Mutating a nanobody against Cellulosilyticum dihydrofolate reductase

The target, dihydrofolate reductase from Cellulosilyticum: MICLIAAVSKNNQIGLHNQMPWHIPEDLAYFREVTSGHTVIMGRKTFESIGKPLPHRTNMVLTTNPNFSAEGVVVLHSLNEALELCKTTTEAVFVIGGGEIYKAFLPFAEYLYITLIDEVVEGDTCFPDYQKDFQLIKSTCSKSQTSTGHYFFFTLWKRIGH

The starting nanobody, numbered sequentially along its chain: QVQLVESGGGLVQAGGSLRLSCAASGRTSGIVVMGWFRQAPGKEREFVAAIDLYFDLTYYADSVKGRFTISRDNAKNTVYLQMNSLKPEDTAVYYCAASRSWSYPQREESYKYWGQGTQVTVSS

In silico complex, binder last:
Amino acid sequence: MICLIAAVSKNNQIGLHNQMPWHIPEDLAYFREVTSGHTVIMGRKTFESIGKPLPHRTNMVLTTNPNFSAEGVVVLHSLNEALELCKTTTEAVFVIGGGEIYKAFLPFAEYLYITLIDEVVEGDTCFPDYQKDFQLIKSTCSKSQTSTGHYFFFTLWKRIGH
Amino acid sequence: QVQLVESGGGLVQAGGSLRLSCAASGRTSGIVVMGWFRQAPGKEREFVAAIDLYFDLTYYADSVKGRFTISRDNAKNTVYLQMNSLKPEDTAVYYCAASRSWSYPQREESYKYWGQGTQVTVSS
Repeated sequence: MICLIAAVSKNNQIGLHNQMPWHIPEDLAYFREVTSGHTVIMGRKTFESIGKPLPHRTNMVLTTNPNFSAEGVVVLHSLNEALELCKTTTEAVFVIGGGEIYKAFLPFAEYLYITLIDEVVEGDTCFPDYQKDFQLIKSTCSKSQTSTGHYFFFTLWKRIGH
Repeated sequence: QVQLVESGGGLVQAGGSLRLSCAASGRTSGIVVMGWFRQAPGKEREFVAAIDLYFDLTYYADSVKGRFTISRDNAKNTVYLQMNSLKPEDTAVYYCAASRSWSYPQREESYKYWGQGTQVTVSS
């Protein structure tokens, strides 16, 4: 089962210059809890941003570079390779970014875990358009506020017609 | 709004050990990474070690890997750098740094808050 997990701004941004322009402590704790014990899939640029595999997870890196390797990760060289691996398990597989990887996996995702941040931010990378194909099934208000005094929402979306 | 204070620097013989401390105060609730950088005379400031506060991932420059250990004490908002097997080339001013961003913990530009530095001198 393929899931996407992302933090998305009011203006649909997920990053600037290959960096996430915000990290909210409560959202980072949520990300850790939701993905712990599961397989995570990321692009090479996202892996390089973190610098190491995330502990307590199976870390997979999708890249077209045939010579890429890193200690503690499974390297995948095509979307089809990743999709075939996802068919071998009933457990959730979390796509954690970046923007190109979200776009590639969105057509195959059953669930989206989207933290909606009520802030407009500068960015050069958008989360793909999902609302026409997914229905909101859960929304939980944060306990903390952003630096501008707004609550944010942990939302769960399910593919329509599945 | 975040203050960082280093301590534990000093003079030590080659092969010796020192433990640096960095105490964070002020609005620390948004800090997700803390790290150590150093600057030797006539050189650019360079990365030494970092720790993220949510996954406890540790990062080390190749030149210190196996000799230095970064750790933290959440009860005191303090990060430590245990420096073992010190060499003359470890002589530098050591700076504590903190970031609200989890990305690229080995890069100087990722860090917004900086301490004043503490001198470490390793004599041969």

All structures and binding outcomes here were computed, not measured.

Round 1 was D52N, at a CDR2 position with no steady target contact. Following this mutation, the binder was predicted to bind far less tightly than the baseline, the starting design. It could not be placed reliably on the target, and the contacts don't explain why.

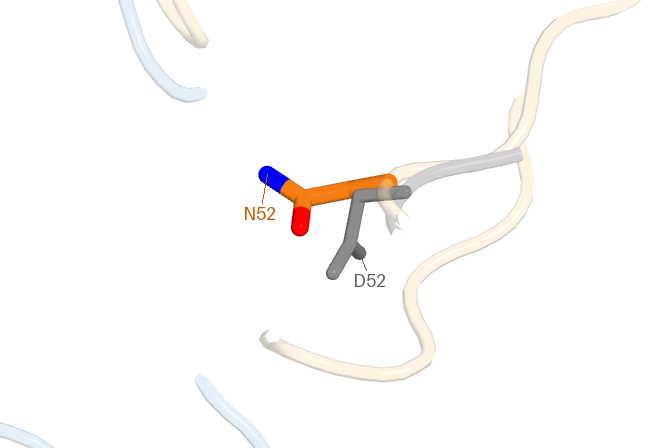
D52N, with no target residue close enough to draw; close-ups show old side chains in gray, new ones in orange and target residues in blue. Throughout, dashed lines are the polar contacts of just the one model drawn; the description keeps to bonds found in a majority of the models.

Round 2 was Y54D in CDR2. The tyrosine lay against the target's P25 and L28 and hydrogen-bonded to R32 through backbone. Predicted binding went sharply down, and no dependable pose emerged. A short, charged side chain was probably a poor cover for that nonpolar stretch of helix.

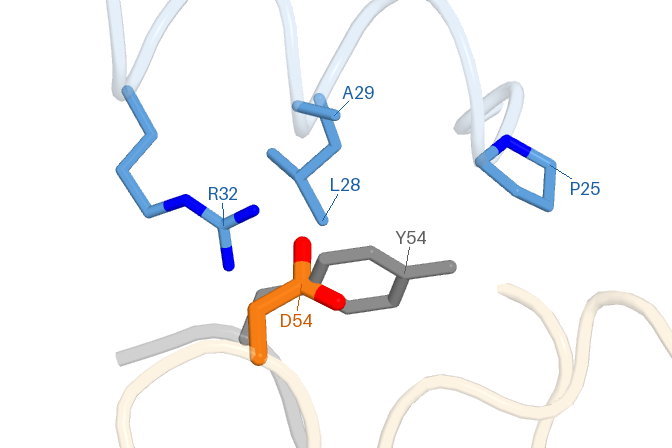
Y54D overlaid on the earlier pose, with target P25, L28, A29 and R32.

Round 3 was G30D+Q106V. In CDR1, G30 grazed the target's P25, while Q106 in CDR3 had no steady contact. The variant seemed to bind more strongly in the prediction and became the baseline. D30 still only grazed P25 and V106 made no lasting contact, so the gain was unexplained, and neither mutation could be credited alone.

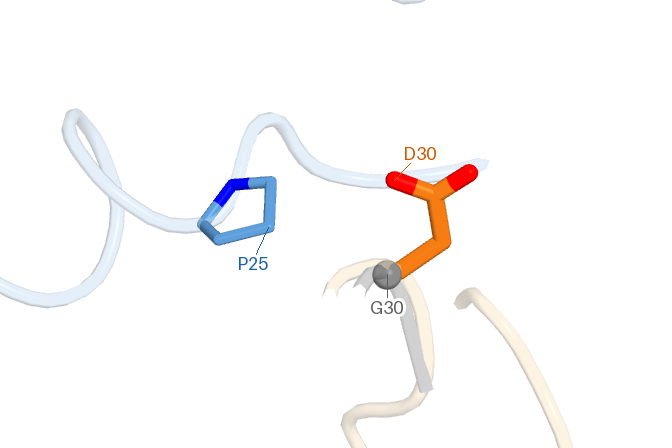
G30D beside target P25.

Round 4 was F55L in CDR2, where the phenylalanine sat among the target's F31, R32, L54, P55 and R57. The variant came out behind the baseline in predicted binding. Leucine kept only F31. Elsewhere, the binder's R27 gained a hydrogen bond to the backbone of target S147, V32 reached P25, and D56 formed a salt bridge with R32, while binder Y54 lost A29 and W102 lost target L54. The additions apparently could not make up for a ring that filled the site.

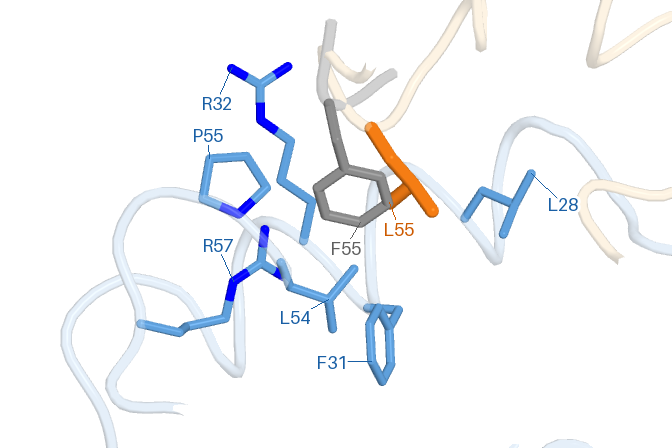
F55L among target L28, F31, R32, L54, P55 and R57.

Round 5 was Y54L+S101Y. Y54 rested on the target's P25, L28 and A29, with its backbone hydrogen bond to R32, and S101 in CDR3 skimmed target residues M20 through H23. Following the pair, the binder was expected to bind much less tightly, and its position became uncertain. Leucine may have covered too little helix, or tyrosine may have crowded the target loop; the two effects could not be separated.

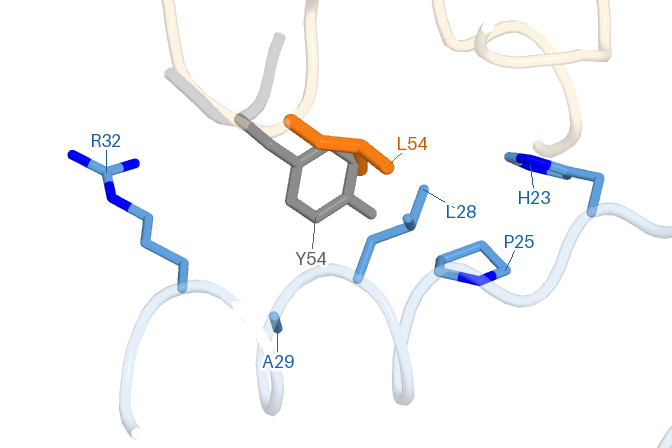
Y54L with target H23, P25, L28, A29 and R32.

Round 6 was Y54D again, now on the G30D+Q106V baseline, where the tyrosine touched the target's P25, L28, A29 and R32. Computed binding fell steeply, again with no trustworthy pose. Aspartate might have been expected to pair with R32, but the ring's nonpolar surface seemed to matter more.

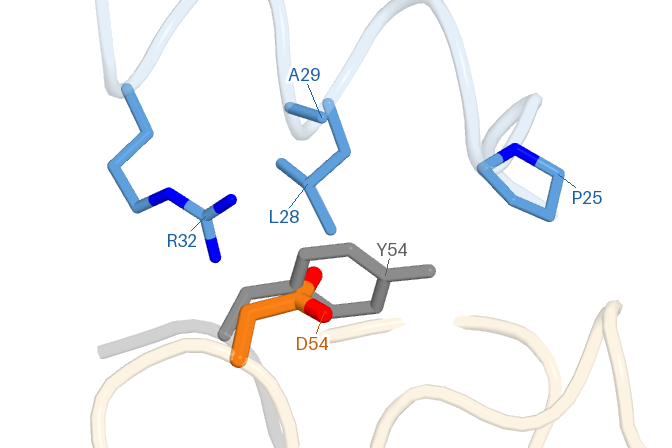
Y54D superimposed on the earlier pose, with target P25, L28, A29 and R32.

Round 7 was Y59L in CDR2. The tyrosine hydrogen-bonded to the backbone of target I50 and leaned on G51 and K52. This variant appeared far weaker than the baseline in the prediction, with no settled placement. Leucine has neither the hydroxyl nor the flat ring, so it probably gave up both the bond and the fit against that loop.

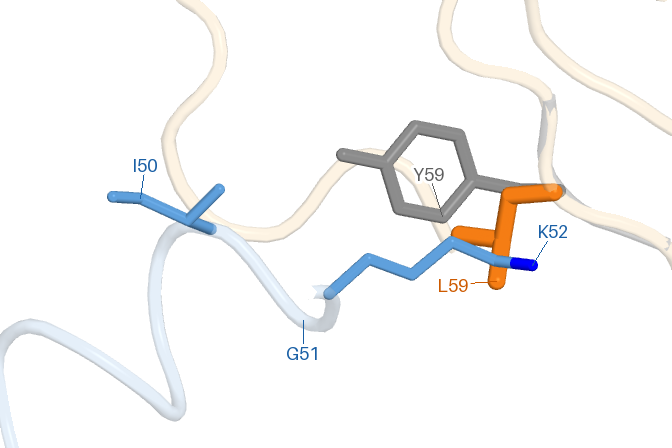
Y59L laid onto the earlier pose, with target I50, G51 and K52.

Round 8 was P105A in CDR3, where the proline only brushed the target's S49 and I50. It finished far behind the baseline in modelled binding and could not be positioned with confidence. Such light contact hardly explained the loss. Proline restricts the backbone, so it may have held CDR3 in shape.

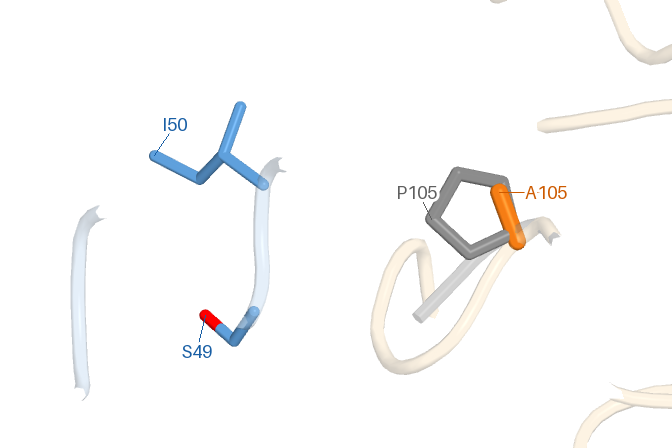
P105A overlaid on the earlier pose, with target S49 and I50.

Round 9 was F55D, replacing the ring nestled among the target's F31, R32, L54, P55 and R57. Following it, the binder was predicted to hold on far less tightly, and no reliable complex formed. Despite the two arginines, the site seemed to want nonpolar bulk: leucine had reduced that bulk, and aspartate removed it while adding a charge that is costly to bury.

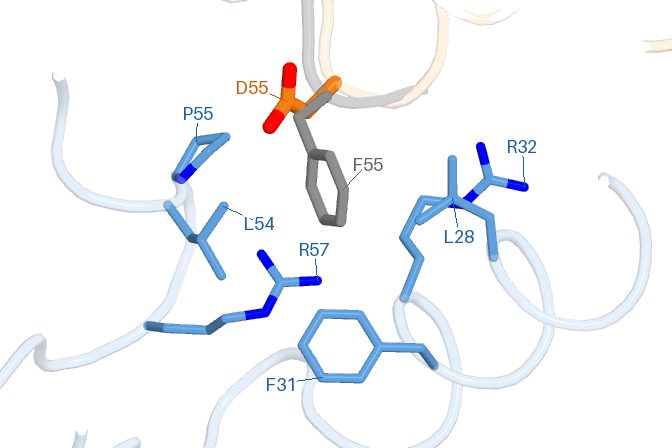
F55D placed on the earlier pose, with target L28, F31, R32, L54, P55 and R57.

Round 10 was T58Y in CDR2, where the threonine made a backbone hydrogen bond to the target's K52. Predicted binding went up, and T58Y joined the baseline. Y58 made only glancing contact with K52, so the interface offered no clear reason. An effect on the nanobody's own loop was one possibility.

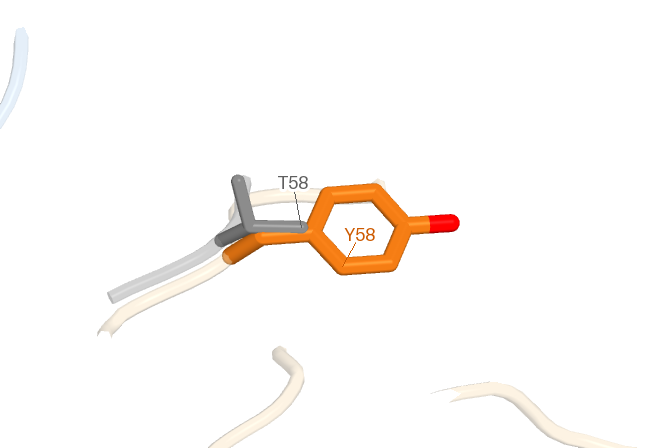
T58Y, with no target residue near enough to draw.

Round 11 was R100V in CDR3, where the arginine lightly touched the target's H23. The variant seemed to bind less strongly than the baseline in the prediction. Valine touched H23 just as lightly, leaving the drop unexplained, although a branched side chain might have suited the loop less well.

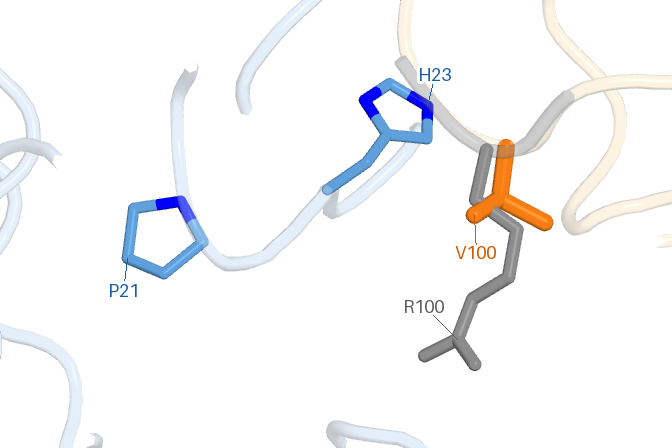
R100V near target P21 and H23.

Round 12 was Y59W. The tyrosine still bonded to the backbone of target I50 and lay against K52. Tryptophan came out far behind in computed binding, with no convincing pose. Taken with Y59L, this suggested that neither hydrophobicity nor aromaticity was enough, and that the site needed tyrosine's shape and well-placed hydroxyl.

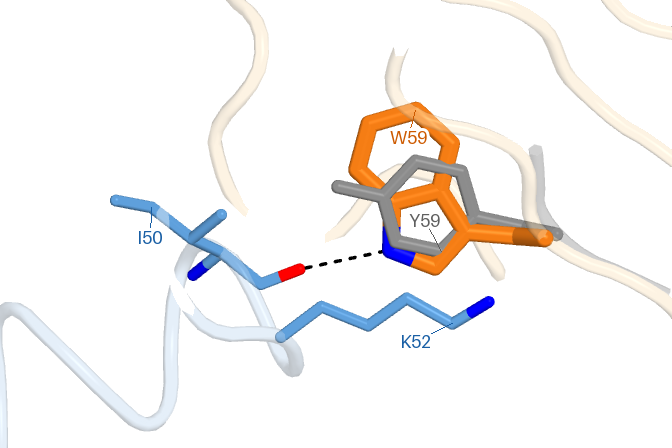
Y59W with target I50 and K52.

Round 13 was L57F in CDR2, where the leucine nestled against the target's K52 and P55. Following the swap, the binder was expected to bind much less tightly, and its placement was unreliable. The larger, rigid ring probably did not fit where the compact leucine had.

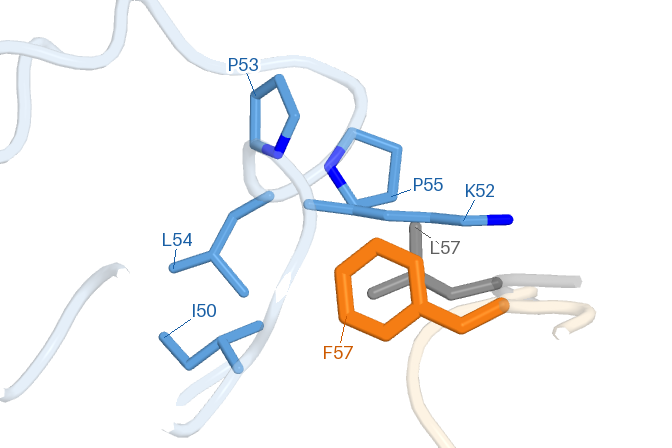
L57F beside target I50, K52, P53, L54 and P55.

Round 14 was D52N again, this time with G30D, Q106V and T58Y present. The binder's D52 still had no steady target contact. Predicted binding rose, and the mutation was carried forward. N52 made no lasting contact either, so the interface did not explain the reversal from round 1. The effect of removing this charge apparently depended on the rest of the binder.

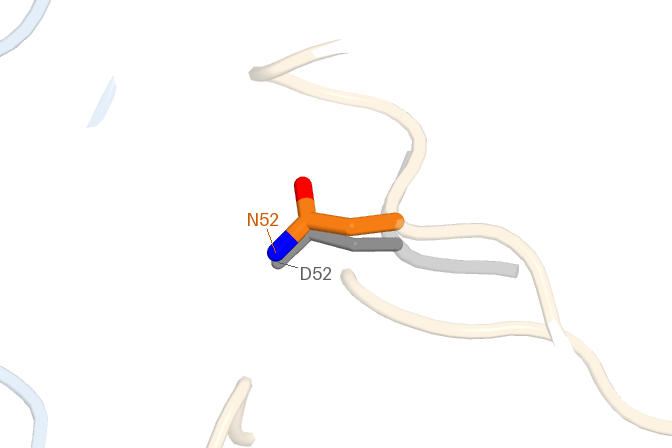
D52N, with no target residue within drawing range.

Round 15 was L57M+S101K. L57 sat against the target's K52 and P55, and S101 skimmed its M20 through H23. The variant looked far weaker than the baseline in the prediction and had no dependable pose. Methionine may have lost leucine's fit, or lysine may have been too long for its spot. Both pairs that enlarged S101 had fared badly, but neither isolated it.

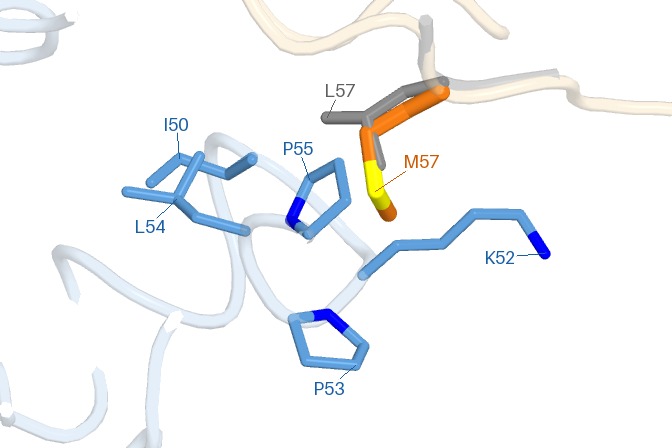
L57M overlaid on the earlier pose, with target I50, K52, P53, L54 and P55.

Round 16 was Y58R. In this baseline, Y58 made a backbone hydrogen bond to the target's K52. Arginine came out far behind in predicted binding. It kept that bond, and binder Y104 gained contact with target E48, but binder Y54 lost A29 and F55 lost the target's R32 and P55. A positive charge near K52 may have been unfavorable, shifting CDR2 and loosening its packing.

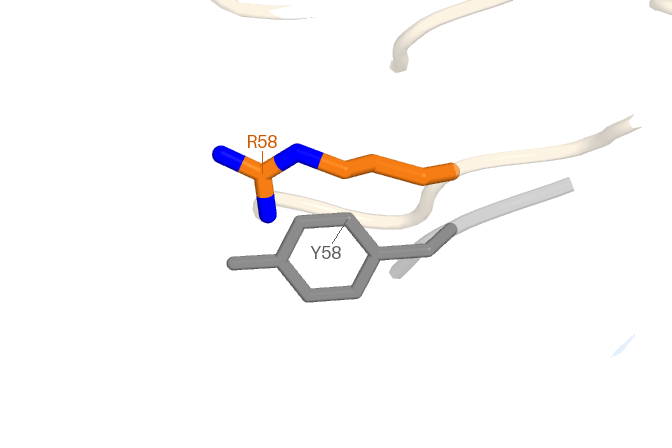
Y58R, with no target residue close enough to show.

Round 17 was Y104S in CDR3. The tyrosine rested on the target's S49, and their backbones shared a hydrogen bond. Following this mutation, the binder was predicted to bind far less tightly, with no clear placement. Serine could in principle make the same backbone bond, so the ring probably supplied packing or held the loop in position.

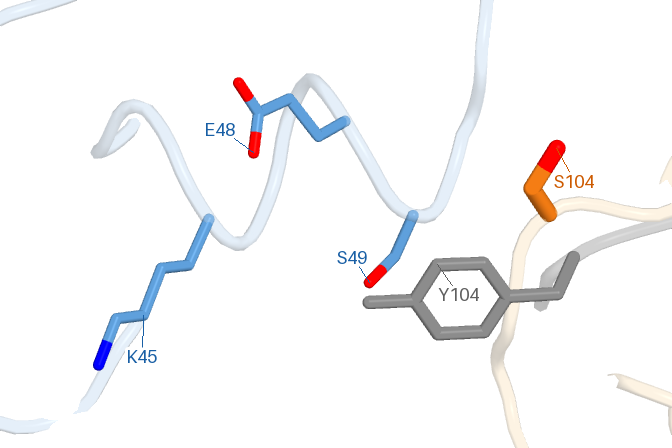
Y104S near target K45, E48 and S49.

The best design overall came from round 14 and carried G30D+D52N+T58Y+Q106V. It was predicted to bind far better than the start, with a confidently modelled interface.

Its sequence: QVQLVESGGGLVQAGGSLRLSCAASGRTSDIVVMGWFRQAPGKEREFVAAINLYFDLYYYADSVKGRFTISRDNAKNTVYLQMNSLKPEDTAVYYCAASRSWSYPVREESYKYWGQGTQVTVSS

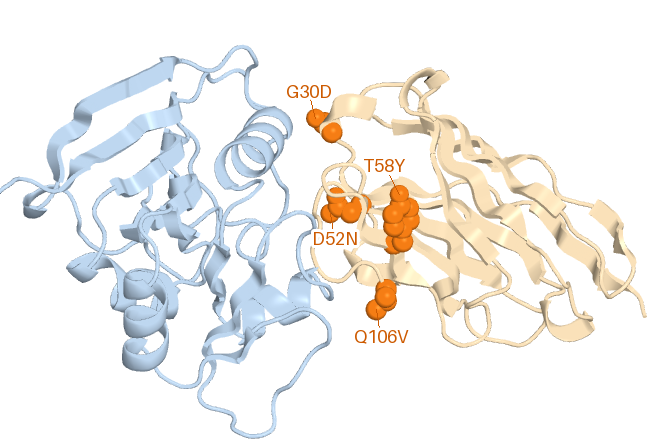
The final complex, with the target in pale blue, the binder in pale orange and the mutated side chains as orange spheres.

Against this target, the predictions favored keeping an aromatic core, largely in CDR2. The binder needed tyrosine at 54 over the target's P25, L28 and A29, and phenylalanine at 55 among the target's L28, F31, R32, L54, P55 and R57. Leucine suited position 57, against target K52 and P55, and tyrosine suited 59, bonding to the backbone of I50. In CDR3, the predictions favored Y104 on target S49, proline at 105 and R100, which in the final model touched target W22 and shared a backbone bond with H23. The binder's W102 packed against the target's H23, F31, I50 and L54, and V32 against L28, though neither was mutated.

The predictions argued against aspartate at 54 or 55, smaller side chains at 55 or 104, leucine or tryptophan at 59, phenylalanine at 57 and arginine at 58, and less certainly against enlarging S101. The favored changes lay at the margins, where side chains had little target contact: tyrosine at 58, the G30D+Q106V pair, and asparagine at 52 once those were in place.